Q: The target is a helix-turn-helix transcriptional regulator from Burkholderiales: MYDFPVRTAMQLPIFVRAFRKQAGYTQAQAAVRLGVTQQSYSALERNADKMSAERLLQVLSIFGADVILRDRTAYLKEQKLREQDEPALLW

The starting design is an 86-residue minibinder: QLSFEEKEIRALQEFINEMTEAFAGEVKDEKKILEVYKKFQRLKDKLIKRMEKGGMSDEQVEHIMKPLNIAENIFESALEAVEKRQ

In silico complex, binder last:
């Protein structure tokens, strides 16, 4: 299991584009699924940091990506415990 | 319980976390992007070599390849954006 954390809206244009490509959609095909023109979809993707929450969830759903609200404090505590038991590989 | 290469699977998620932080702001610094991309390529090579040894189903291989491809697409877009600014 893997996830791509989103901490800022500025990550969204590149991440949404990457998830679209992995799902095998061209911008034209994504536009059809979303019910907009290709030009409108291209602008939405390029400006994904400014999408409404509703629009973003629709787009990600087309590409098979879920949005998860994760408790950061609990997550970081768990990660520190895992690092003590099995330190990360050297990079 | 499938725990072969657990350290490498965890390294993939830790790399994804590091990579996403590199893109949390405006993508301007080609040197930083290339540095993180070099780390990615080493990880990708290790994972591909592990998958070539066999013992994994097509589904298990796909589960590893999808996040690798997503990460590759992110780097491709980021490097392209920096090159256009030059």
């Amino acid at each position: 299991m893997y996830d791509f954390p989103v901490r800022t809206a500025m990550q969204l244009p590149i991440f949404v584009r990457a998830f679209r490509k992995q799902a095998g959609y061209t911008q034209a095909q994504a536009a059809v699924r979303l019910g907009v023109t290709q030009q409108s979809y291209s602008a939405l993707e390029r400006n994904a940091d400014k999408m409404s929450a509703e629009r973003l969830l629709q787009v990600l759903s087309i590409f098979g990506a879920d949005v998860i609200l994760r408790d950061r404090t609990a997550y970081l505590k768990e990660q520190k415990l895992r690092e003590q038991d099995e330190p990360a590989l050297l990079w | 319980q499938l725990s072969f290469e657990e350290k490498e699977i965890r390294a993939l998620q830790e790399f994804i976390n590091e990579m996403t932080e590199a893109f949390a702001g405006e993508v301007k610094d080609e040197k930083k992007i290339l540095e993180v991309y070099k780390k990615f390529q080493r990880l990708k090579d290790k994972l591909i070599k592990r998958m070539e040894k066999g013992g994994m189903s097509d589904e298990q291989v796909e589960h590893i390849m999808k996040p690798l491809n997503i990460a590759e697409n992110i780097f491709e877009s980021a490097l392209e954006a920096v090159e256009k600014r030059q």

How does it sit?

A: Binder helices 1 and 3 cover a hydrophobic patch formed by target F4, I14, F15, A18 and F19, while helix 2 touches target W91. All structures and outcomes here are computed predictions, not measurements. Each mutant builds on the template, the best design so far.

Q: What do P67->M and S77->A do?

A: In helix 3, P67 rests on target Y2, and S77 grazes target I14, R17 and K21. The mutant ranks worse. M67 keeps the Y2 contact and A77 settles against I14, so the contacts don't explain the drop.

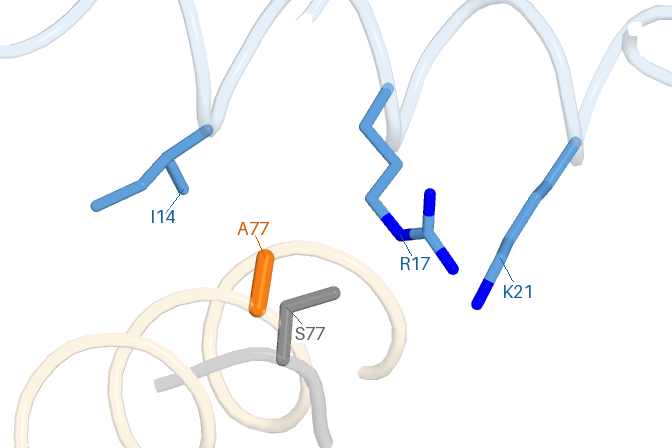
S77->A near target I14, R17 and K21, with the old side chain gray, the new one orange and target residues blue. The close-ups each come from a single predicted structure, whose polar contacts are dashed; the text follows the consensus of the predictions, so the two can differ.

Q: And S77->A with I64->L?

A: Binder I64, also in helix 3, has no steady target contact. This pair ranks better and becomes the template. L64 stays off the target, A77 meets target I14, and binder E80 gains a salt bridge to target R17. Alanine may suit that hydrophobic neighbor, but its accompanying mutation evidently matters.

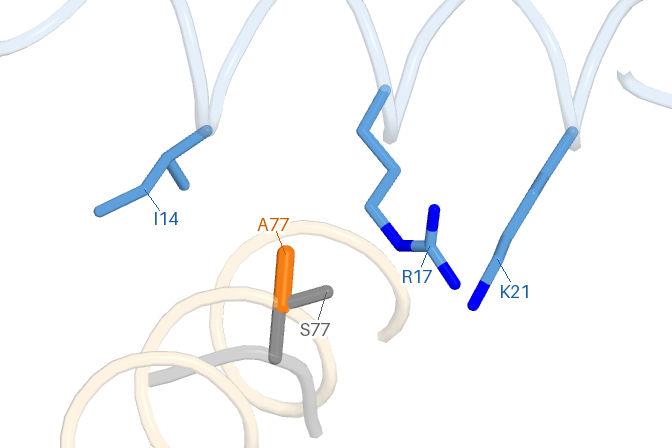
S77->A beside target I14, R17 and K21.

Q: What about I16->R with A77->Y?

A: I16, in helix 1, lies against target F4, and A77 against target I14. The predicted effect is strongly negative. The pose shifts: R16 pairs with target D3, displacing binder Q13 as its partner, and Y77 meets target R17 and A18. Either added charge or added bulk could disrupt the patch.

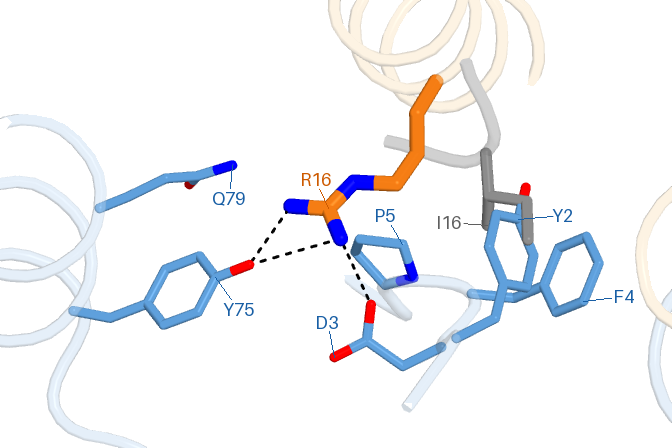
I16->R among target Y2, D3, F4 and Y75.

Q: How does R10->K with I70->L fare?

A: R10, in helix 1, forms a salt bridge with target E86 beside the like-charged target R82. I70, in helix 3, contacts target F4, F19 and Q22. By the model, this mutant is far less likely to bind. K10 loses the bridge, and L70 spreads to target Y2 and A18 while binder H63, K66 and P67 lose contacts, suggesting a poorer fit.

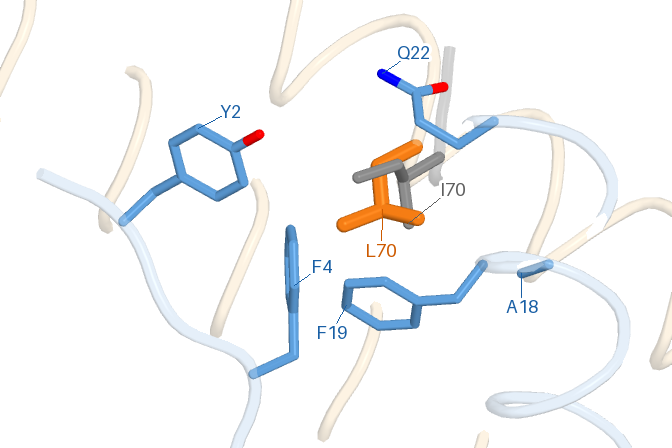
I70->L among target Y2, F4, A18, F19 and Q22.

Q: And R10->I with L47->Y?

A: R10 bridges to target E86, and L47, in helix 2, leans on target W91. The pair ranks worse. I10 only brushes the target and Y47 has no steady contact; either loss could be responsible.

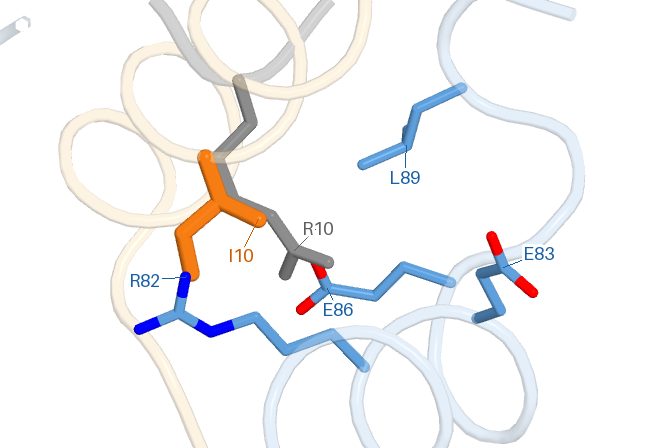
R10->I near target R82 and E86.

Q: What does R10->K do alone?

A: It replaces that same bridging arginine, and the ranking is about unchanged. K10 hydrogen-bonds to the backbone of target E86. This implicates I70->L, alone or in combination, in the earlier large drop.

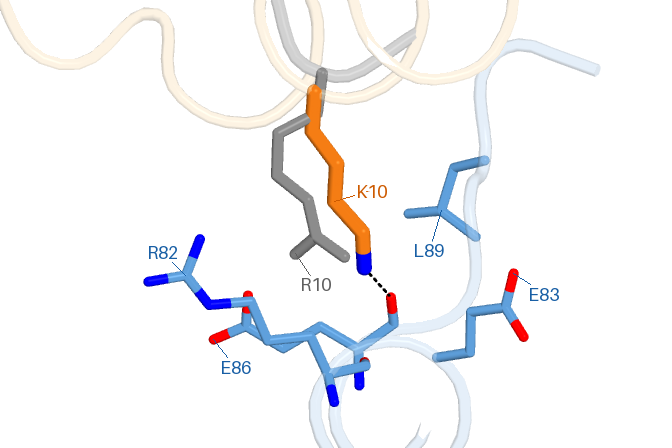
R10->K near target R82 and E86.

Q: And R10->Y?

A: Again the partner of target E86 is replaced, and the predicted effect is neutral. Y10 lies against target R82 without the salt bridge, which therefore seems dispensable.

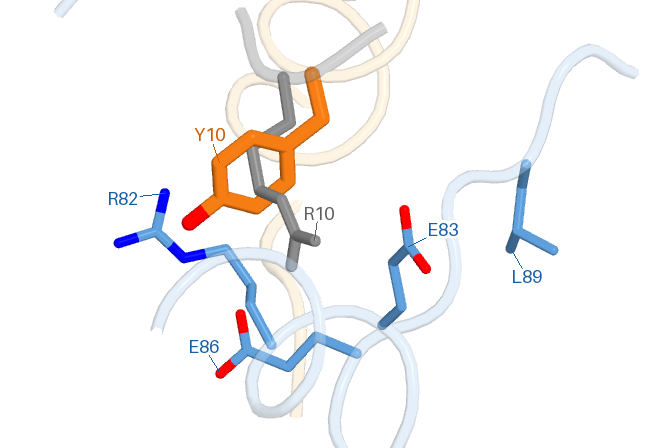
R10->Y near target R82 and E86.

Q: What happens with G25->M?

A: G25, in a binder loop, skims target M10. The mutant ranks about the same and is not kept. Methionine also only skims M10, apparently adding little.

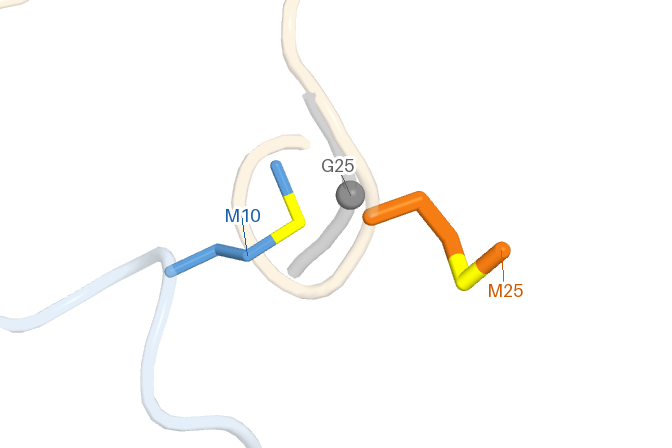
G25->M beside target M10.

Q: How about K46->V with K66->T?

A: K46, in helix 2, touches target W91, and K66, in helix 3, touches target Q22. The model finds binding about as likely. T66 keeps its contact and V46 loses its own, though binder K39 now reaches W91, perhaps compensating.

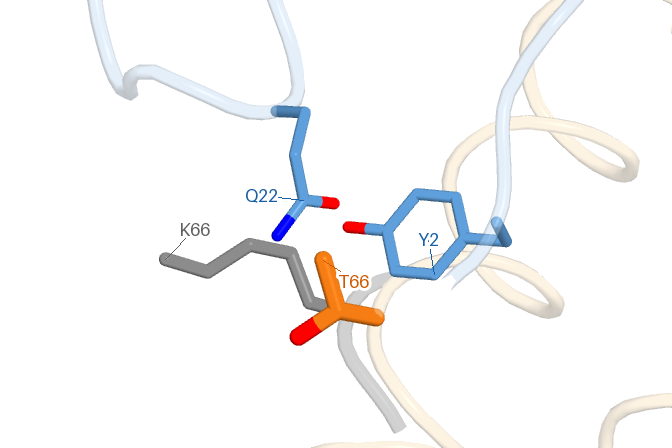
K66->T near target Y2 and Q22.

Q: And I9->W with H63->W?

A: I9, in helix 1, grazes target M1, while H63, in helix 3, rests on target Y2. The ranking holds roughly level. Both tryptophans merely brush the target's N-terminus, so their large rings probably bury little surface.

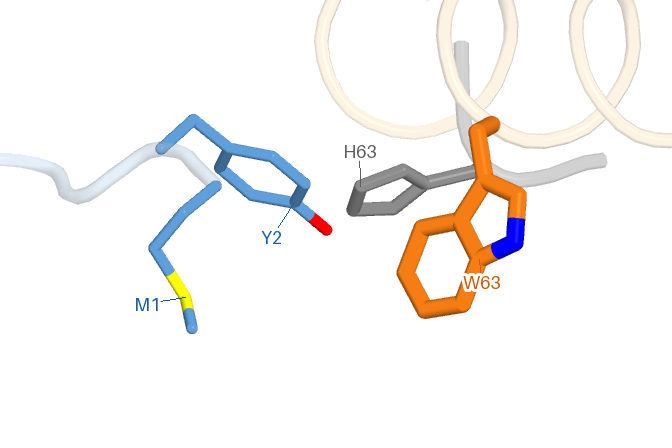
H63->W near target M1 and Y2.

Q: What does A77->D do?

A: A77 sits against target I14. The mutant is far less likely to bind, by the model, which cannot place it reliably. A carboxylate probably pays heavily for shedding water beside isoleucine, even with target R17 and K21 nearby.

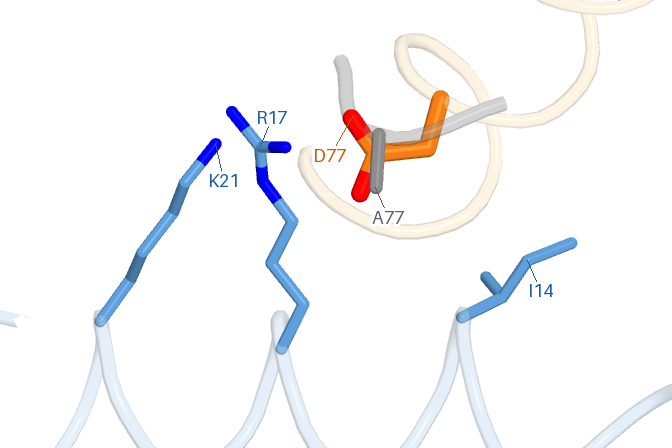
A77->D near target I14, R17 and K21.

Q: What about A24->P with K66->F?

A: A24, ending helix 1, hydrogen-bonds through its backbone to target T8, and K66 touches target Q22. This ranks far worse. Both contacts survive and F66 adds target Y2, but binder M19 and T20 lose their hold on target F4, Q11 and F15. Proline may distort the helix, though neither mutation is isolated.

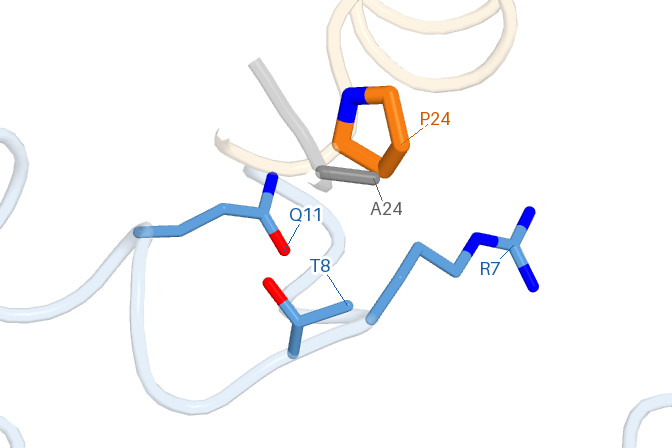
A24->P near target R7, T8 and Q11.

Q: And E21->M with A78->S?

A: E21, in helix 1, forms a salt bridge with target R7, and A78, in helix 3, grazes target I14. The predicted effect is negative. M21 touches R7 without pairing charges, and S78 still grazes I14. The lost bridge or a hydroxyl near the hydrophobic patch could account for it.

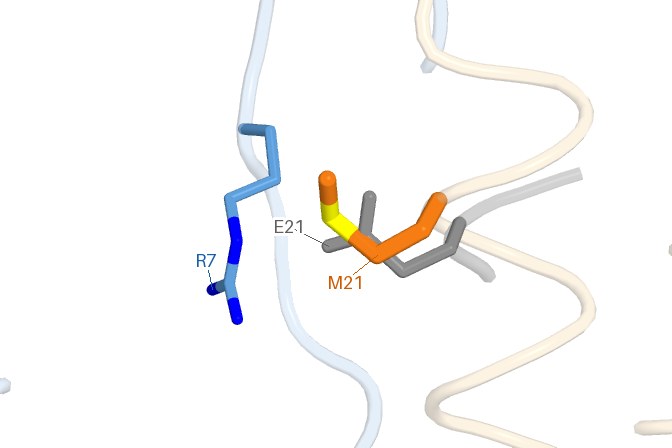
E21->M beside target R7.

Q: How does T20->S fare?

A: T20, in helix 1, contacts target P5 and F15, and its backbone hydrogen-bonds to target Q11. The mutant ranks better and becomes the template. Serine keeps all this and adds a hydrogen bond to the P5 backbone, perhaps because its hydroxyl turns more freely without the methyl.

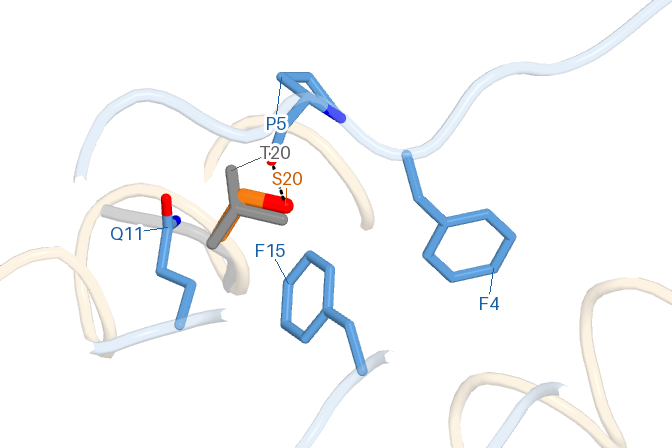
T20->S among target F4, P5, Q11 and F15.

Q: And K66->H?

A: K66 lies against target Q22. By the model, this mutant is less likely to bind. H66 gains a hydrogen bond to Q22 while binder S20 loses its bond to target P5, possibly a poor trade.

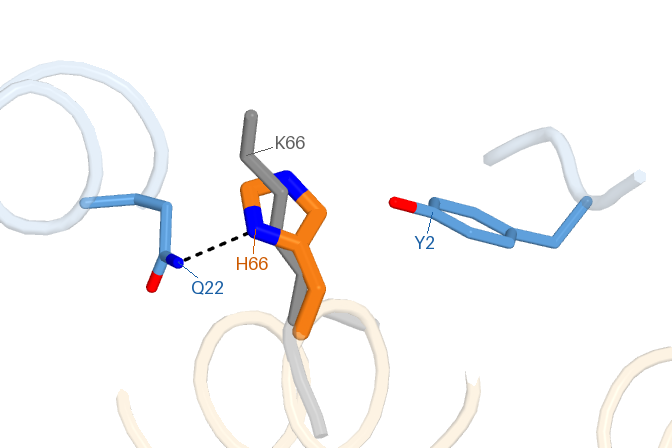
K66->H near target Y2 and Q22.

Q: What about A24->E with G25->P?

A: A24 has its backbone bond to target T8, and G25 skims target M10. The predicted effect is positive, and both join the template. E24 keeps the bond, lies along target R7 and T8, and takes over the R7 salt bridge from binder E21. P25 still skims M10, and binder S20 loses its bond to target P5. The closer fit or a stiffer loop may help.

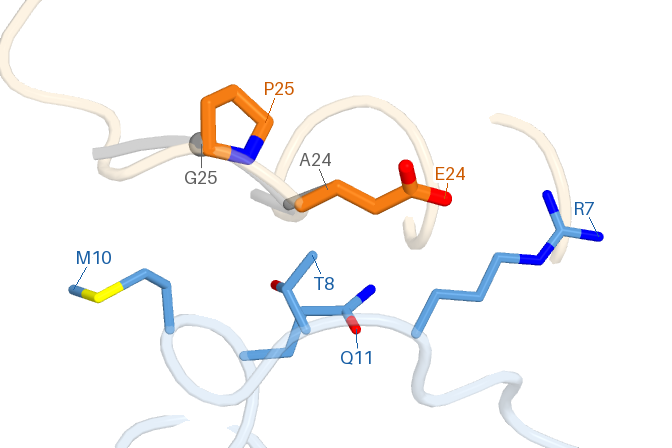
A24->E and G25->P near target R7, T8, M10 and Q11.

Q: What do Q1->H and I74->V do?

A: Binder Q1 has no steady target contact, whereas I74, in helix 3, nestles among target F4, I14, F15 and A18. The mutant ranks far worse. H1 remains free, V74 no longer reaches F4, and binder S20 leaves F15. A gap left by the shorter valine is the likelier cause, though it is not isolated.

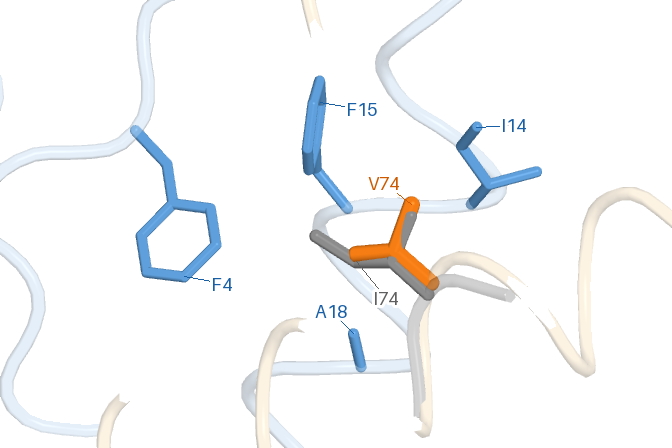
I74->V among target F4, I14, F15 and A18.

Q: And K44->R with Q86->N?

A: Neither K44, in helix 2, nor the binder's terminal Q86 steadily touches the target. The pair ranks worse. The replacements also stay clear, and elsewhere polar contacts form while some packing is lost, leaving no clear explanation.

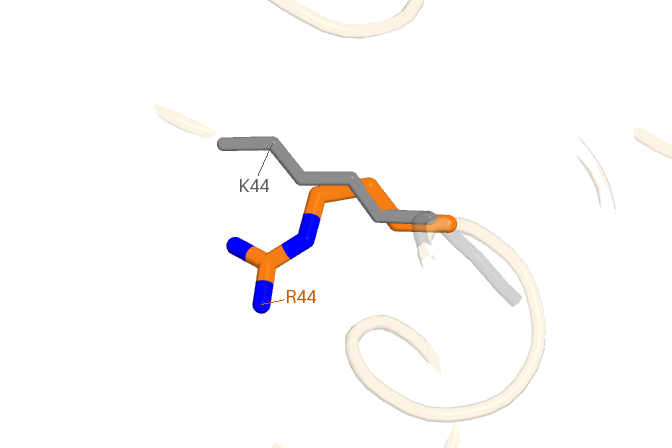
K44->R, with no target residue close enough to draw.

Q: Which design is best overall?

A: The template carrying T20->S, A24->E, G25->P, I64->L and S77->A ranks far better than the start, with a confidently predicted interface: QLSFEEKEIRALQEFINEMSEAFEPEVKDEKKILEVYKKFQRLKDKLIKRMEKGGMSDEQVEHLMKPLNIAENIFEAALEAVEKRQ

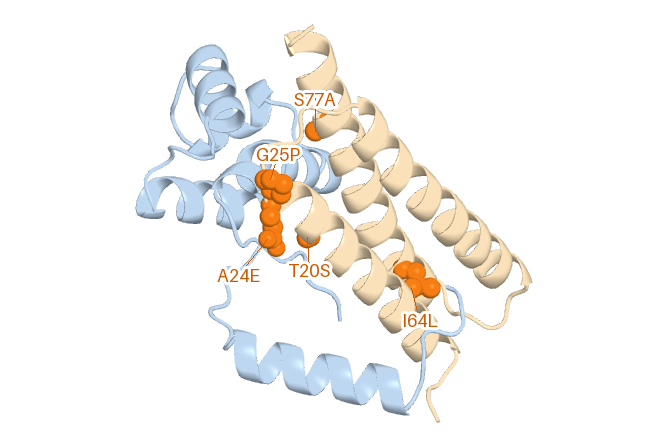
The final complex, with the target pale blue, the binder pale orange and side chains that differ from the start as orange spheres.

Q: What does this target want from a binder?

A: The predictions favor closely fitted hydrophobic side chains over target F4, I14, F15 and F19, supplied by binder I16, M19, F23, I70 and I74. They favor small residues at binder positions 20 and 77, serine and alanine respectively. Around the edge, the favored design pairs binder E24 and E80 with target R7 and R17, and hydrogen-bonds binder Q13 and N73 to target D3 and A18. Binder position 10 accepts arginine, lysine or tyrosine.

They disfavor aspartate at binder position 77 and histidine at 66. Paired mutations also suggest avoiding arginine at 16, tyrosine at 77, proline at 24, leaving target R7 without an acidic partner, and even conservative swaps of binder I70 or I74.